User: The surface at issue belongs to a 3-hydroxylacyl-ACP dehydratase from a Nitrospirales bacterium, possibly just one domain of it. It combines a β-strand, parts of two helices and the loops around them, and a 66-residue minibinder covers it. The two chains are numbered separately.
Target sequence: MPTLSRLELSKFLPHGDNMCLLSSVERWNVSSIPCLSSTHRDQDNPLRRHGVLGMLCGLEYAAQAMGVHAGLTRNISEHNASVGYLGAVRDLQIHSQTFQQFAEDLTIEASLLLEQHLSFIYVFSIKVREAILLQGRASIFIQGQEAIL
Starting binder sequence: MTYDEYFKEAKRLEPKAQPPVKDPNEDLSDATVYVFRYTDEDGRFVLNVRIVKEGKEPMVFVFKAR

Computed backbone of the complex, before any changes:
């Protein structure tokens, strides 16, 4: 399975290329995707504020991982930005306040728990090595069926 | 919900003051967290996070990309 680059990953996301926070995906399957990122170390990371990348910004990292996985498993790519909405996040646990201090790459994992029609429930985590920094559970809803009629 | 409706709800929740630099230092496992992701009128990506705990005022954090 060939590695997906940042450029390829950004095609599954509704943002411009400069907002793709993921660096690469080496493997994925129908139930999960582990994404790699080094962008937390970038001084020009668009979500840095006063040199700080706060852990709540990890919700965007997780949303991007879920969006890429949903796009890959449904063969939806290069569609206009209207792919979906992030719903409620529950069971959110924060184990670090910030990202920018970690020299190692992040692993952002999204794992699909339930798929029903155009709605998906994922568990997600962000790790450095084996230490969990952020974890939770989120719903995403893919827009598409509402536009039919 | 349409994108226009989603965007309007996110803007309605946006605080008037500059958002905090540091994230909350508290346990959020009992919270429902709503995350709005959109592009504002100036073309900037916005991450708008609303944290809701039963019996408490919601907290709203807004991160605008540069």
């Amino acid at each position: 399975m060939p590695t997906l680059s940042r450029l390829e990953l950004s095609k599954f996301l509704p943002h411009g290329d400069n907002m793709c926070l993921l660096s690469s995906v080496e493997r994925w399957n129908v139930s999960s995707i582990p994404c790699l990122s080094s962008t937390h170390r970038d001084q020009d990371n668009p979500l840095r504020r006063h040199g700080v990348l706060g852990m709540l910004c990890g919700l965007e990292y997780a949303a991007q991982a879920m969006g890429v996985h949903a796009g890959l498993t449904r063969n939806i790519s290069e569609h206009n930005a209207s792919v979906g909405y992030l719903g409620a996040v529950r069971d959110l646990q924060i184990h670090s306040q910030t990202f920018q201090q970690f020299a190692e790459d992040l692993t952002i994992e999204a794992s699909l728990l339930l798929e029903q029609h155009l709605s998906f429930i994922y568990v997600f985590s962000i790790k450095v090595r084996e230490a969990i920094l952020l974890q939770g559970r989120a719903s995403i809803f893919i827009q598409g069926q509402e536009a039919i009629l | 919900m349409t994108y226009d409706e989603y965007f309007k709800e996110a803007k309605r929740l946006e605080p008037k003051a500059q958002p905090p630099v540091k994230d909350p230092n508290e346990d959020l496992s009992d919270a429902t967290v709503y995350v709005f992701r959109y592009t504002d009128e100036d073309g900037r990506f916005v991450l708008n996070v609303r944290i809701v705990k039963e019996g408490k005022e919601p907290m709203v954090f807004v991160f605008k990309a540069r």
How does the binder hold that surface, and what kind of evidence is this?

Reply: The evidence is computed: the structures and the outcomes are all predictions, and nothing here has been measured. In the model, the binder's strand 1 lies along the target's strand. Val33 shares backbone hydrogen bonding with the target's Val89, Thr32 hydrogen-bonds to the target's Arg90, and Val35 packs on the target's Leu59 and Leu86. Arg37 forms a salt bridge with the target's Glu60 and packs on its Ala63. On strand 2, Phe45 covers the target's His15, Met19, Leu47 and Glu60, while the binder's Leu47 also rests on Glu60. Phe63, on strand 3, meets the target's Leu56 and Cys57. Near the C-terminus, Ala65 and Arg66 hold the loop around the target's Pro46.

User: The first trial makes three edits: Tyr6His in helix 1, Pro19Lys in a loop and Ala65Arg in the C-terminal loop. How does it compare with the running best, which is the starting design?

Reply: It comes out about level in silico, so the running best stays as it was. Tyr6 packs on the target's Tyr85, whereas His6 finds no steady contact, though the binder's Tyr3 now packs there. Lys19 makes only slight contact with the target's Arg49. Arg65 keeps the packing on the target's Pro46 that Ala65 had, and adds Met19 and a hydrogen bond to Asn18. Gains and losses may roughly cancel.

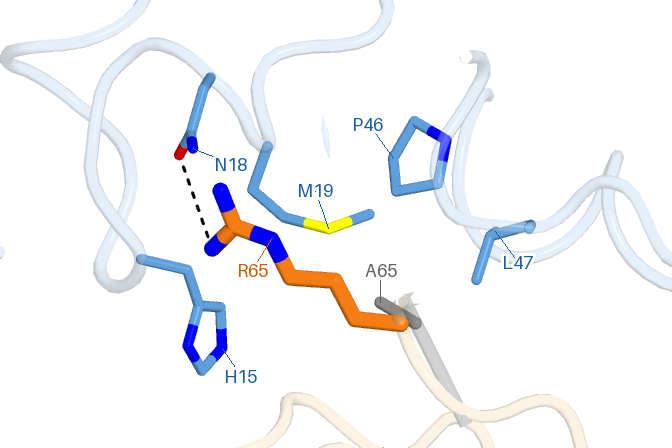
Ala65Arg near the target's Asn18, Met19 and Pro46, with the old side chain in gray, the new one in orange and the target's residues in blue. The close-ups each come from a single predicted structure, whose polar contacts are dashed; the description keeps to bonds found in a majority of the models.

User: The next trial edits strand 2 twice, Phe45Val and Leu47Asn, and adds Arg66Asn in the C-terminal loop. What does the model say?

Reply: It is strongly disfavored by the calculation, and the running best is unchanged. Phe45 had packed on the target's His15, Met19, Leu47 and Glu60, the binder's Leu47 on Glu60, and Arg66 had bonded to the backbone of the target's Gln43. The prediction doesn't settle on a placement for any of the three new residues, so their contacts can't be read. Polar asparagine in place of apolar Leu47 is one likely factor, but the edits aren't separated.

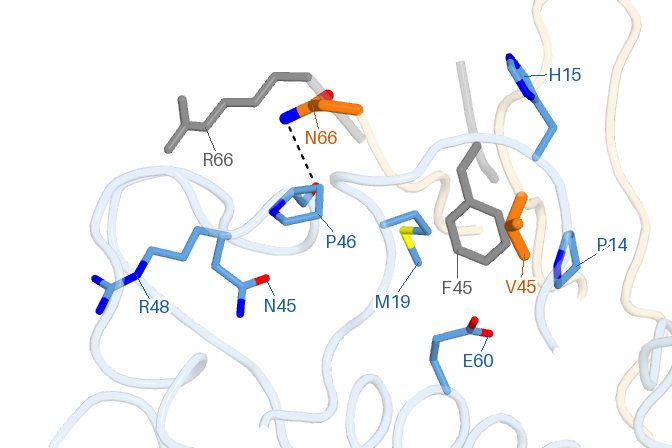
Arg66Asn and Phe45Val near the target's His15, Met19, Pro46 and Glu60.

User: What about Phe45Tyr on strand 2 together with Ala65Asp in the C-terminal loop?

Reply: This pair is expected to be a weaker binder than the running best, which stays in place. Tyr45 still packs on the target's His15, Met19 and Glu60 and gains a hydrogen bond to Glu60, but it loses the target's Leu47. Asp65 packs on the target's Pro46 as Ala65 did, while neighboring Arg66 loses its backbone hydrogen bond with that proline. The added hydrogen bond apparently doesn't make up for the losses.

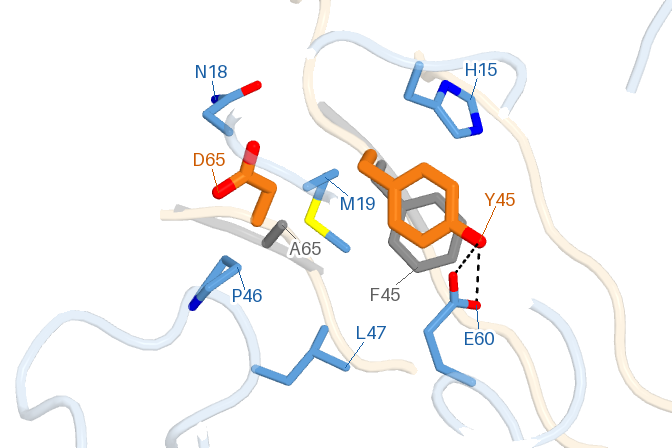
Phe45Tyr and Ala65Asp near the target's His15, Met19, Pro46 and Glu60.

User: Now Tyr6Lys in helix 1, with Thr32Pro and Val33Ile side by side on strand 1. How does that fare?

Reply: It underperforms the running best in silico, so none of the three is kept. Lys6 loses Tyr6's packing on the target's Tyr85. Pro32 gives up Thr32's hydrogen bond to the target's Arg90 and has only slight contact there. Ile33 keeps the backbone bonding with the target's Val89 and adds packing on Val89 and Leu92. Proline often fits poorly in a strand, which may outweigh what isoleucine gains.

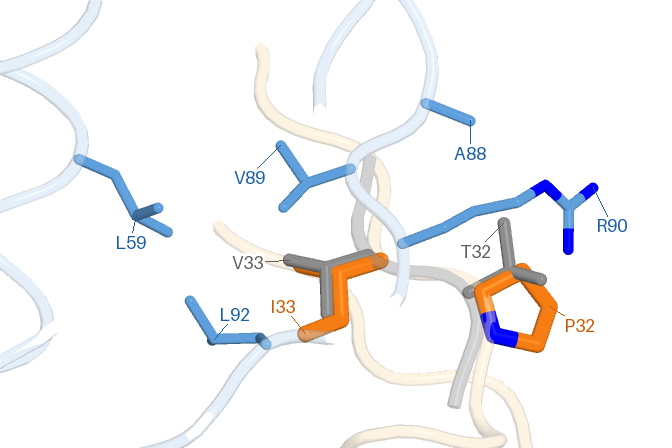
Val33Ile and Thr32Pro near the target's Val89, Arg90 and Leu92.

User: The following trial pairs Asp23Glu, in a loop, with Arg37Phe on strand 1. Does the model like it?

Reply: No, it is much less likely to bind than the running best, by the model, and the edits are dropped. Asp23 hydrogen-bonds to the backbone of the target's Met55 and Leu56; Glu23 keeps only the bond to Leu56. Arg37 had its salt bridge with the target's Glu60, while Phe37 packs on Glu60, Ala63 and Leu86 without one. A plausible reason is that uncharged phenylalanine leaves the charge on Glu60 unanswered, though Asp23Glu may contribute too.

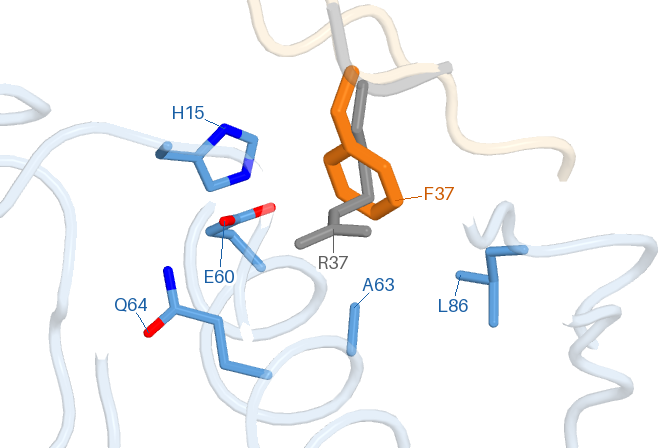
Arg37Phe near the target's Glu60, Ala63 and Leu86.

User: Next come Val33Met on strand 1 and Phe45Tyr on strand 2. What is the verdict?

Reply: Together they are expected to reduce affinity, and the running best stands. Met33 retains the backbone bonding with the target's Val89 and packs on Val89 and Leu92, which Val33 did not. Tyr45 again gains a hydrogen bond to the target's Glu60 and loses packing on its Leu47. The binder's Met1 also loses its backbone hydrogen bond to the target's Tyr85. The contacts give no clear reason for the drop.

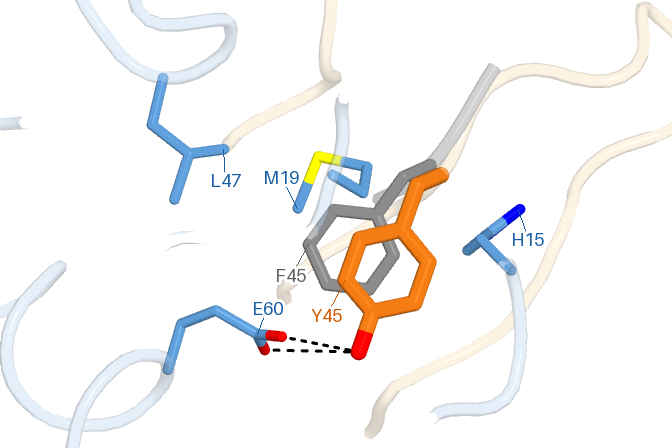
Phe45Tyr near the target's His15, Met19, Leu47 and Glu60.

User: Then three edits at once: Asn25Leu in a loop, Arg37Asn on strand 1 and Arg66Leu in the C-terminal loop. How do they do?

Reply: The calculation disfavors them, and the running best is untouched. Leu25 trades Asn25's hydrogen bond with the target's Gln97 for packing on Leu56 and Ile94. Asn37 still hydrogen-bonds to the target's Glu60 and packs on His15, but the salt bridge is gone. Leu66 loses Arg66's hydrogen bonds to the target's Gln43 and Pro46. Neutral side chains replacing two arginines may be part of the cost.

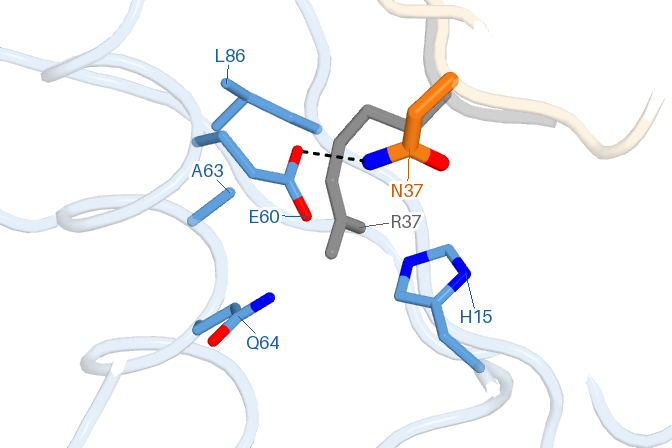
Arg37Asn near the target's His15, Glu60 and Ala63.

User: The next trial has Lys22Val in a loop and Thr32Asp on strand 1. Where does it land?

Reply: It outperforms the running best in silico and replaces it, so Val22 and Asp32 are carried forward. Lys22 had only slight contact with the target's Gln97, whereas Val22 packs on Leu56. Thr32's hydrogen bond to the target's Arg90 becomes a salt bridge with Asp32. The binder's Pro24 also picks up the target's His95, Ser96 and Gln97, although Ser29 loses its backbone hydrogen bond with Leu92. Apolar valine against Leu56 and opposite charges at Arg90 are both plausible contributors, and the trial can't divide the credit.

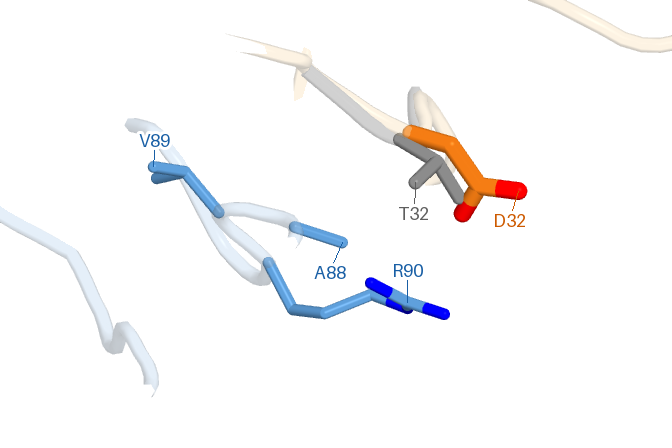
Thr32Asp near the target's Val89 and Arg90.

User: From that new running best, the next trial makes Tyr6Arg in helix 1, Asp32Ile on strand 1 and Arg50Met on strand 2. What happens?

Reply: The trio is expected to enhance affinity, so Arg6, Ile32 and Met50 join Val22 in the running best. Arg6 has no steady contact, but Tyr3 now packs on the target's Tyr85, where Tyr6 had been. Ile32 swaps the salt bridge with the target's Arg90 for packing on the same residue. Neither Arg50 nor Met50 holds a steady contact. The contacts don't explain the gain, but they do suggest that a charge at position 32 is not required.

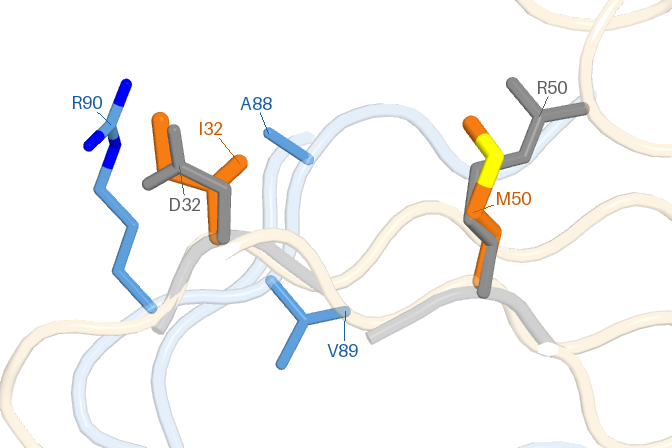
Asp32Ile and Arg50Met, with the target's Ala88, Val89 and Arg90.

User: On this background, consider Pro24Ala in a loop, Val33Lys on strand 1 and Phe45Tyr on strand 2. How does the model judge them?

Reply: They fall far short of the running best in silico, and it remains as it was. Pro24 packs on the target's Ile94, His95, Ser96 and Gln97; Ala24 keeps only Gln97. Lys33 holds Val33's backbone bonding with the target's Val89 and its packing on Val89 and Leu92. Tyr45 keeps all of Phe45's packing and adds a hydrogen bond to the target's Glu60. The smaller alanine may account for some of the loss, but not demonstrably all of it.

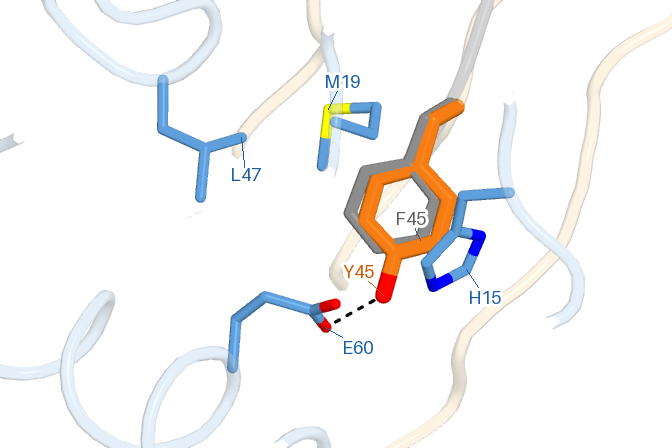
Phe45Tyr near the target's His15, Met19, Leu47 and Glu60.

User: What if Val35Asp goes into strand 1, Leu47Glu into strand 2 and Arg66Lys into the C-terminal loop?

Reply: The model rates this design less likely to bind than the running best, which is kept. Asp35 still packs on the target's Leu86 but loses Leu59. Glu47 puts a negative charge close to the target's Glu60, where the binder's Leu47 had packed. Lys66 keeps the backbone bonding with the target's Pro46 but not Arg66's bonds to the backbone of Gln43 and Asn45. Repulsion between like charges at Glu60 is a plausible part of the penalty.

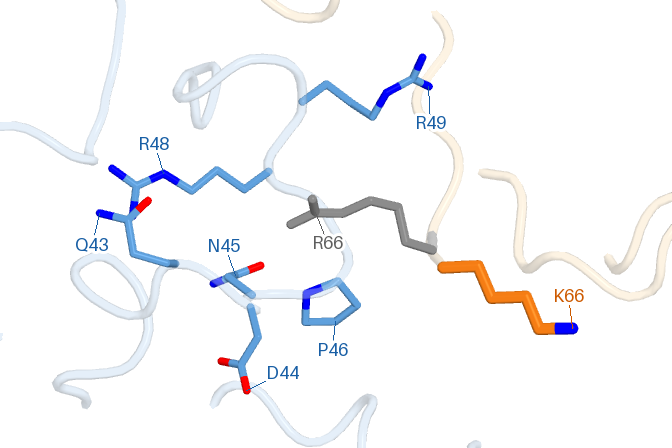
Arg66Lys near the target's Gln43, Asn45 and Pro46.

User: Tyr3Val in helix 1 and Arg37Asp on strand 1 make up the next trial. What is predicted?

Reply: A weaker binder than the running best is expected, so neither edit is adopted. Val3 still packs on the target's Tyr85, as Tyr3 does. Asp37 gains a hydrogen bond to the target's His15, but it replaces the salt bridge to Glu60 with a like charge nearby. That reversal of charge is a likely contributor, though Tyr3Val may matter as well.

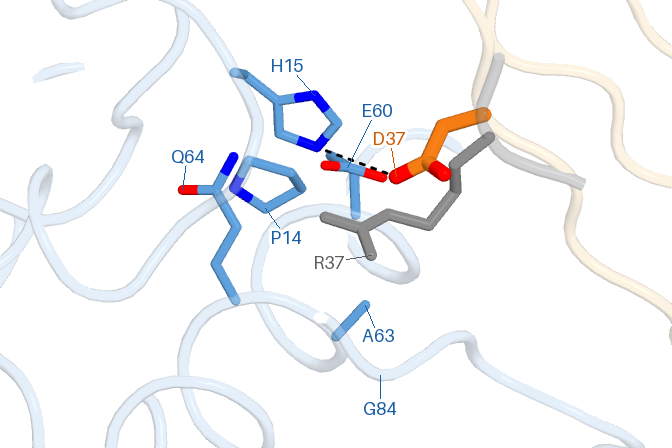
Arg37Asp near the target's His15, Glu60 and Ala63.

User: Next are Val22Leu in a loop, Arg37Ile on strand 1 and Ala65Ser in the C-terminal loop. Do they help?

Reply: They don't: the set underperforms the running best in silico and is set aside. Leu22 packs on the target's Leu56 and Ile94 just as Val22 does. Ile37 touches the target's His15 and Glu60 but forms no salt bridge. Ser65 keeps the packing on the target's Pro46 and gains a backbone hydrogen bond there, while Arg66 loses its own. The missing positive charge opposite Glu60 is a reasonable suspect.

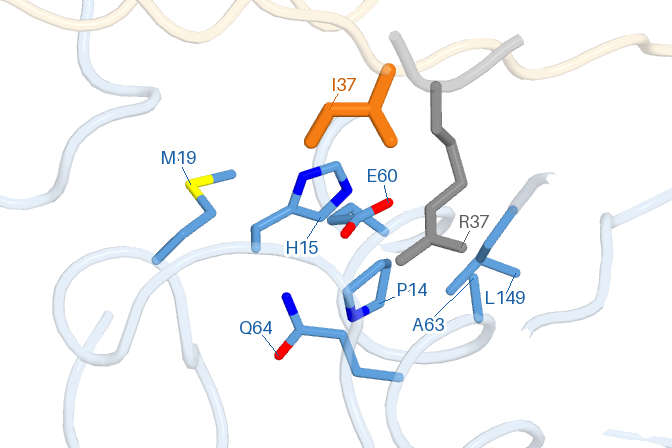
Arg37Ile near the target's His15, Glu60 and Ala63.

User: How about two aromatic positions together, Phe45Tyr on strand 2 and Phe63Ile on strand 3?

Reply: This combination is disfavored by the calculation, leaving the running best unchanged. Tyr45 hydrogen-bonds to the target's His15 and Glu60 yet loses packing on Leu47. Phe63 packs on the target's Leu56 and Cys57; Ile63 keeps Cys57, loses Leu56 and reaches Leu47. Isoleucine's lack of an aromatic ring may matter, but the two edits can't be told apart.

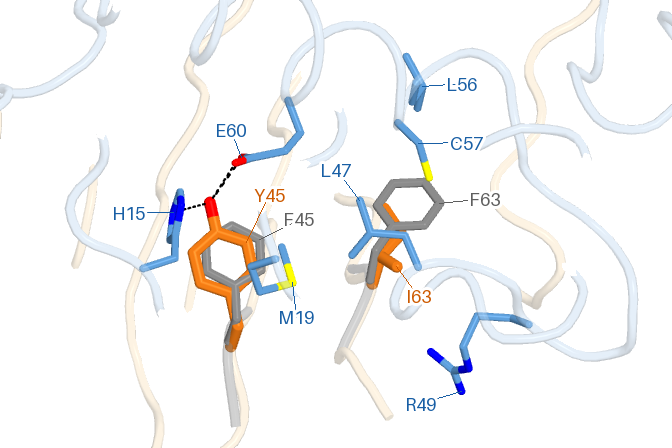
Phe45Tyr and Phe63Ile near the target's His15, Leu47, Leu56, Cys57 and Glu60.

User: Then Arg37Tyr on strand 1 with Ala65Gln in the C-terminal loop. What does the model make of it?

Reply: It predicts a much weaker binder than the running best, which carries on unaltered. Tyr37 packs widely, on the target's His15, Met19, Leu47 and Glu60, but has no salt bridge. It also coincides with a shift at Phe45, which loses the target's His15 and Leu47 and moves onto Asn18 and Pro46. Gln65 keeps Ala65's packing on the target's Pro46. Extra packing by a neutral residue doesn't seem to replace arginine's charge.

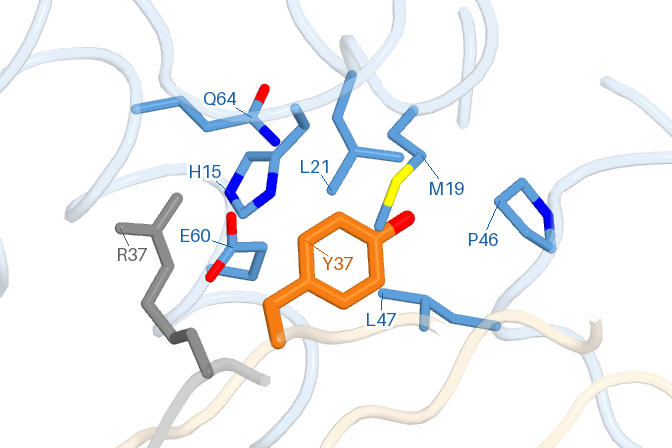
Arg37Tyr near the target's His15, Met19, Leu47 and Glu60.

User: Arg37Gln on strand 1 is tried with Phe45Tyr on strand 2. Is that any closer?

Reply: It is still expected to reduce affinity relative to the running best, so both edits are left out. Gln37 hydrogen-bonds to the target's Glu60 and to the backbone of Leu86, but it carries no charge to form the salt bridge. Tyr45 gains its hydrogen bond to Glu60 and loses the target's Leu47, while Val35 loses Leu59. Neutral hydrogen bonds may be a poor substitute for the charged pair.

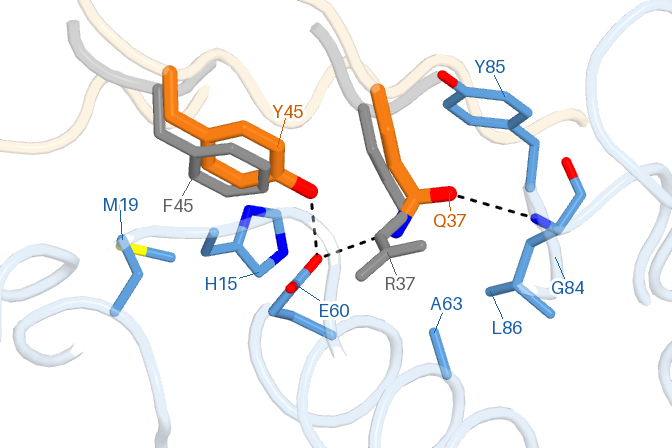
Arg37Gln and Phe45Tyr near the target's His15, Met19, Glu60 and Leu86.

User: And Arg37Met on strand 1 with Ala65Thr in the C-terminal loop?

Reply: By the model, this version is far less likely to bind than the running best, and it goes no further. Met37 packs on the target's His15, Met19, Leu47 and Glu60 without Arg37's salt bridge. Thr65 keeps the packing on the target's Pro46 and adds a backbone hydrogen bond. On strand 1, Val33 loses its packing on the target's Val89 and Leu92. As with tyrosine, broader contact apparently fails to offset the lost charge.

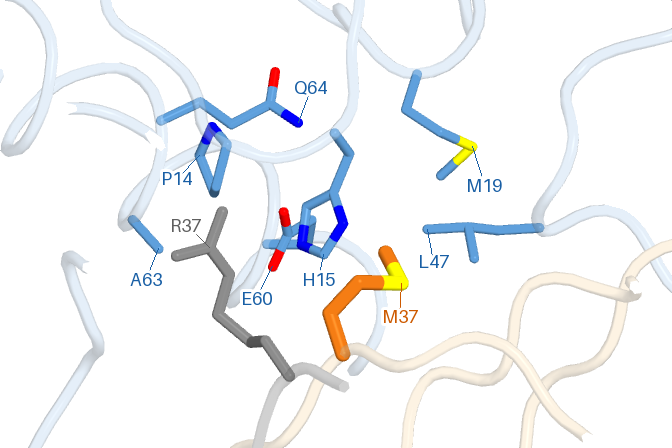
Arg37Met near the target's His15, Met19, Leu47 and Glu60.

User: The next trial puts Phe45Arg on strand 2 and Arg66Phe in the C-terminal loop. What is the result?

Reply: The model finds it roughly equal to the running best, which therefore stays. Arg45 keeps packing on the target's His15 and Met19 but drops Leu47 and Glu60. Phe66 has only slight contact with the target's Asn18 and Pro46, losing Arg66's hydrogen bonds. Pro24 also loses His95 and Ser96. With so many contacts gone, the list doesn't explain why the prediction holds level.

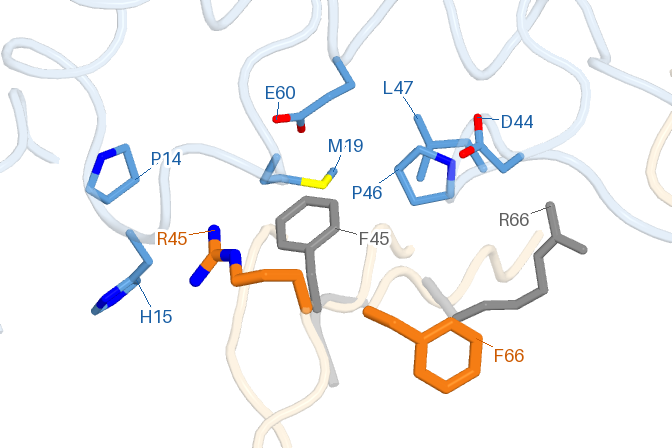
Phe45Arg and Arg66Phe near the target's His15, Met19, Pro46 and Glu60.

User: Now Val22Thr in a loop, Val49Trp on strand 2 and Arg66Trp in the C-terminal loop. How does this one compare?

Reply: It is heavily disfavored by the calculation, and the running best is retained. Thr22 still packs on the target's Leu56 and Ile94 and gains a backbone hydrogen bond to Gln97. Trp49 keeps Val49's packing on the target's Leu56 and Leu59 and adds Cys57. Trp66 barely reaches Asn18 and loses Arg66's hydrogen bonds. Val33 and Val35 also lose packing on the target's strand and on Leu59. Bulky tryptophan at position 49 may disturb its surroundings, but that remains unproven.

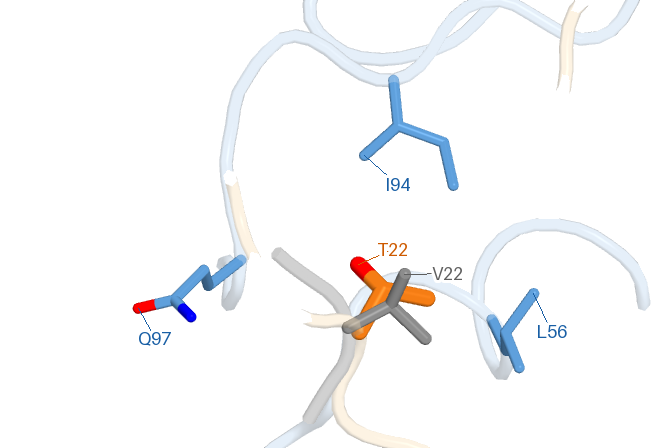
Val22Thr near the target's Leu56, Ile94 and Gln97.

User: Which design is the overall best, then?

Reply: It is the one carrying Tyr6Arg, Lys22Val, Thr32Ile and Arg50Met, and it is expected to be a stronger binder than the starting design.
Final binder sequence: MTYDERFKEAKRLEPKAQPPVVDPNEDLSDAIVYVFRYTDEDGRFVLNVMIVKEGKEPMVFVFKAR

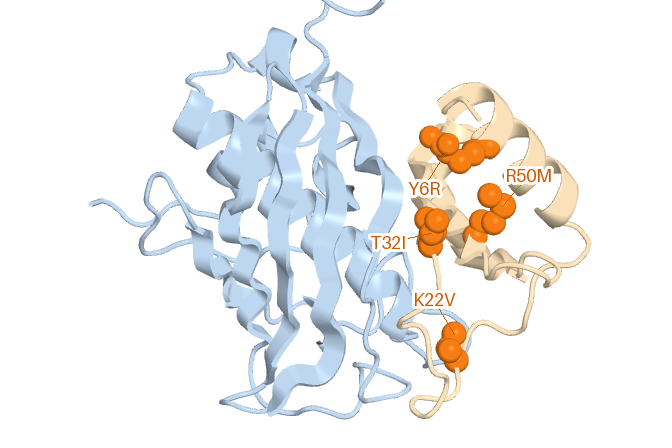
The whole final complex, with the target in pale blue, the binder in pale orange and the side chains that differ from the start as orange spheres.

User: What does this target want from a binder?

Reply: The predictions most consistently favor arginine at position 37, facing the target's Glu60. Phenylalanine, asparagine, aspartate, isoleucine, tyrosine, glutamine and methionine all lose the salt bridge, and every trial with one of them does worse. Each had companion edits, however, and lysine is untested.

Around that charge, the predictions favor apolar side chains: Val35 against the target's Leu59 and Leu86, and Leu47 beside Glu60. Polar or acidic replacements there appear only in losing trials. Acids near Glu60 look best avoided.

At position 45, phenylalanine is favored over tyrosine, whose extra hydrogen bond never comes with a gain. Yet arginine there, paired with Arg66Phe, holds level, so the ring is not strictly necessary. Arg66 anchors the loop near Pro46, and most trials that replace it lose, but that same pairing keeps its importance uncertain.

On strand 1, Val33 is the safest choice, since isoleucine, methionine and lysine all sit in losing sets despite keeping the backbone bonding with Val89. Position 32 is more adaptable: aspartate and then isoleucine arrive with gains, while proline arrives with a loss. Valine at 22 suits the apolar patch at Leu56 and Ile94, and Pro24 and Phe63 are worth keeping, though the evidence on each is thin. Tyr6 seems dispensable when Tyr3 covers the target's Tyr85. Position 65 stays unresolved, because every residue tried there still packs on Pro46.

More contacts alone are a poor guide here. The predictions favor matching the charge at Glu60 and keeping the apolar core around it.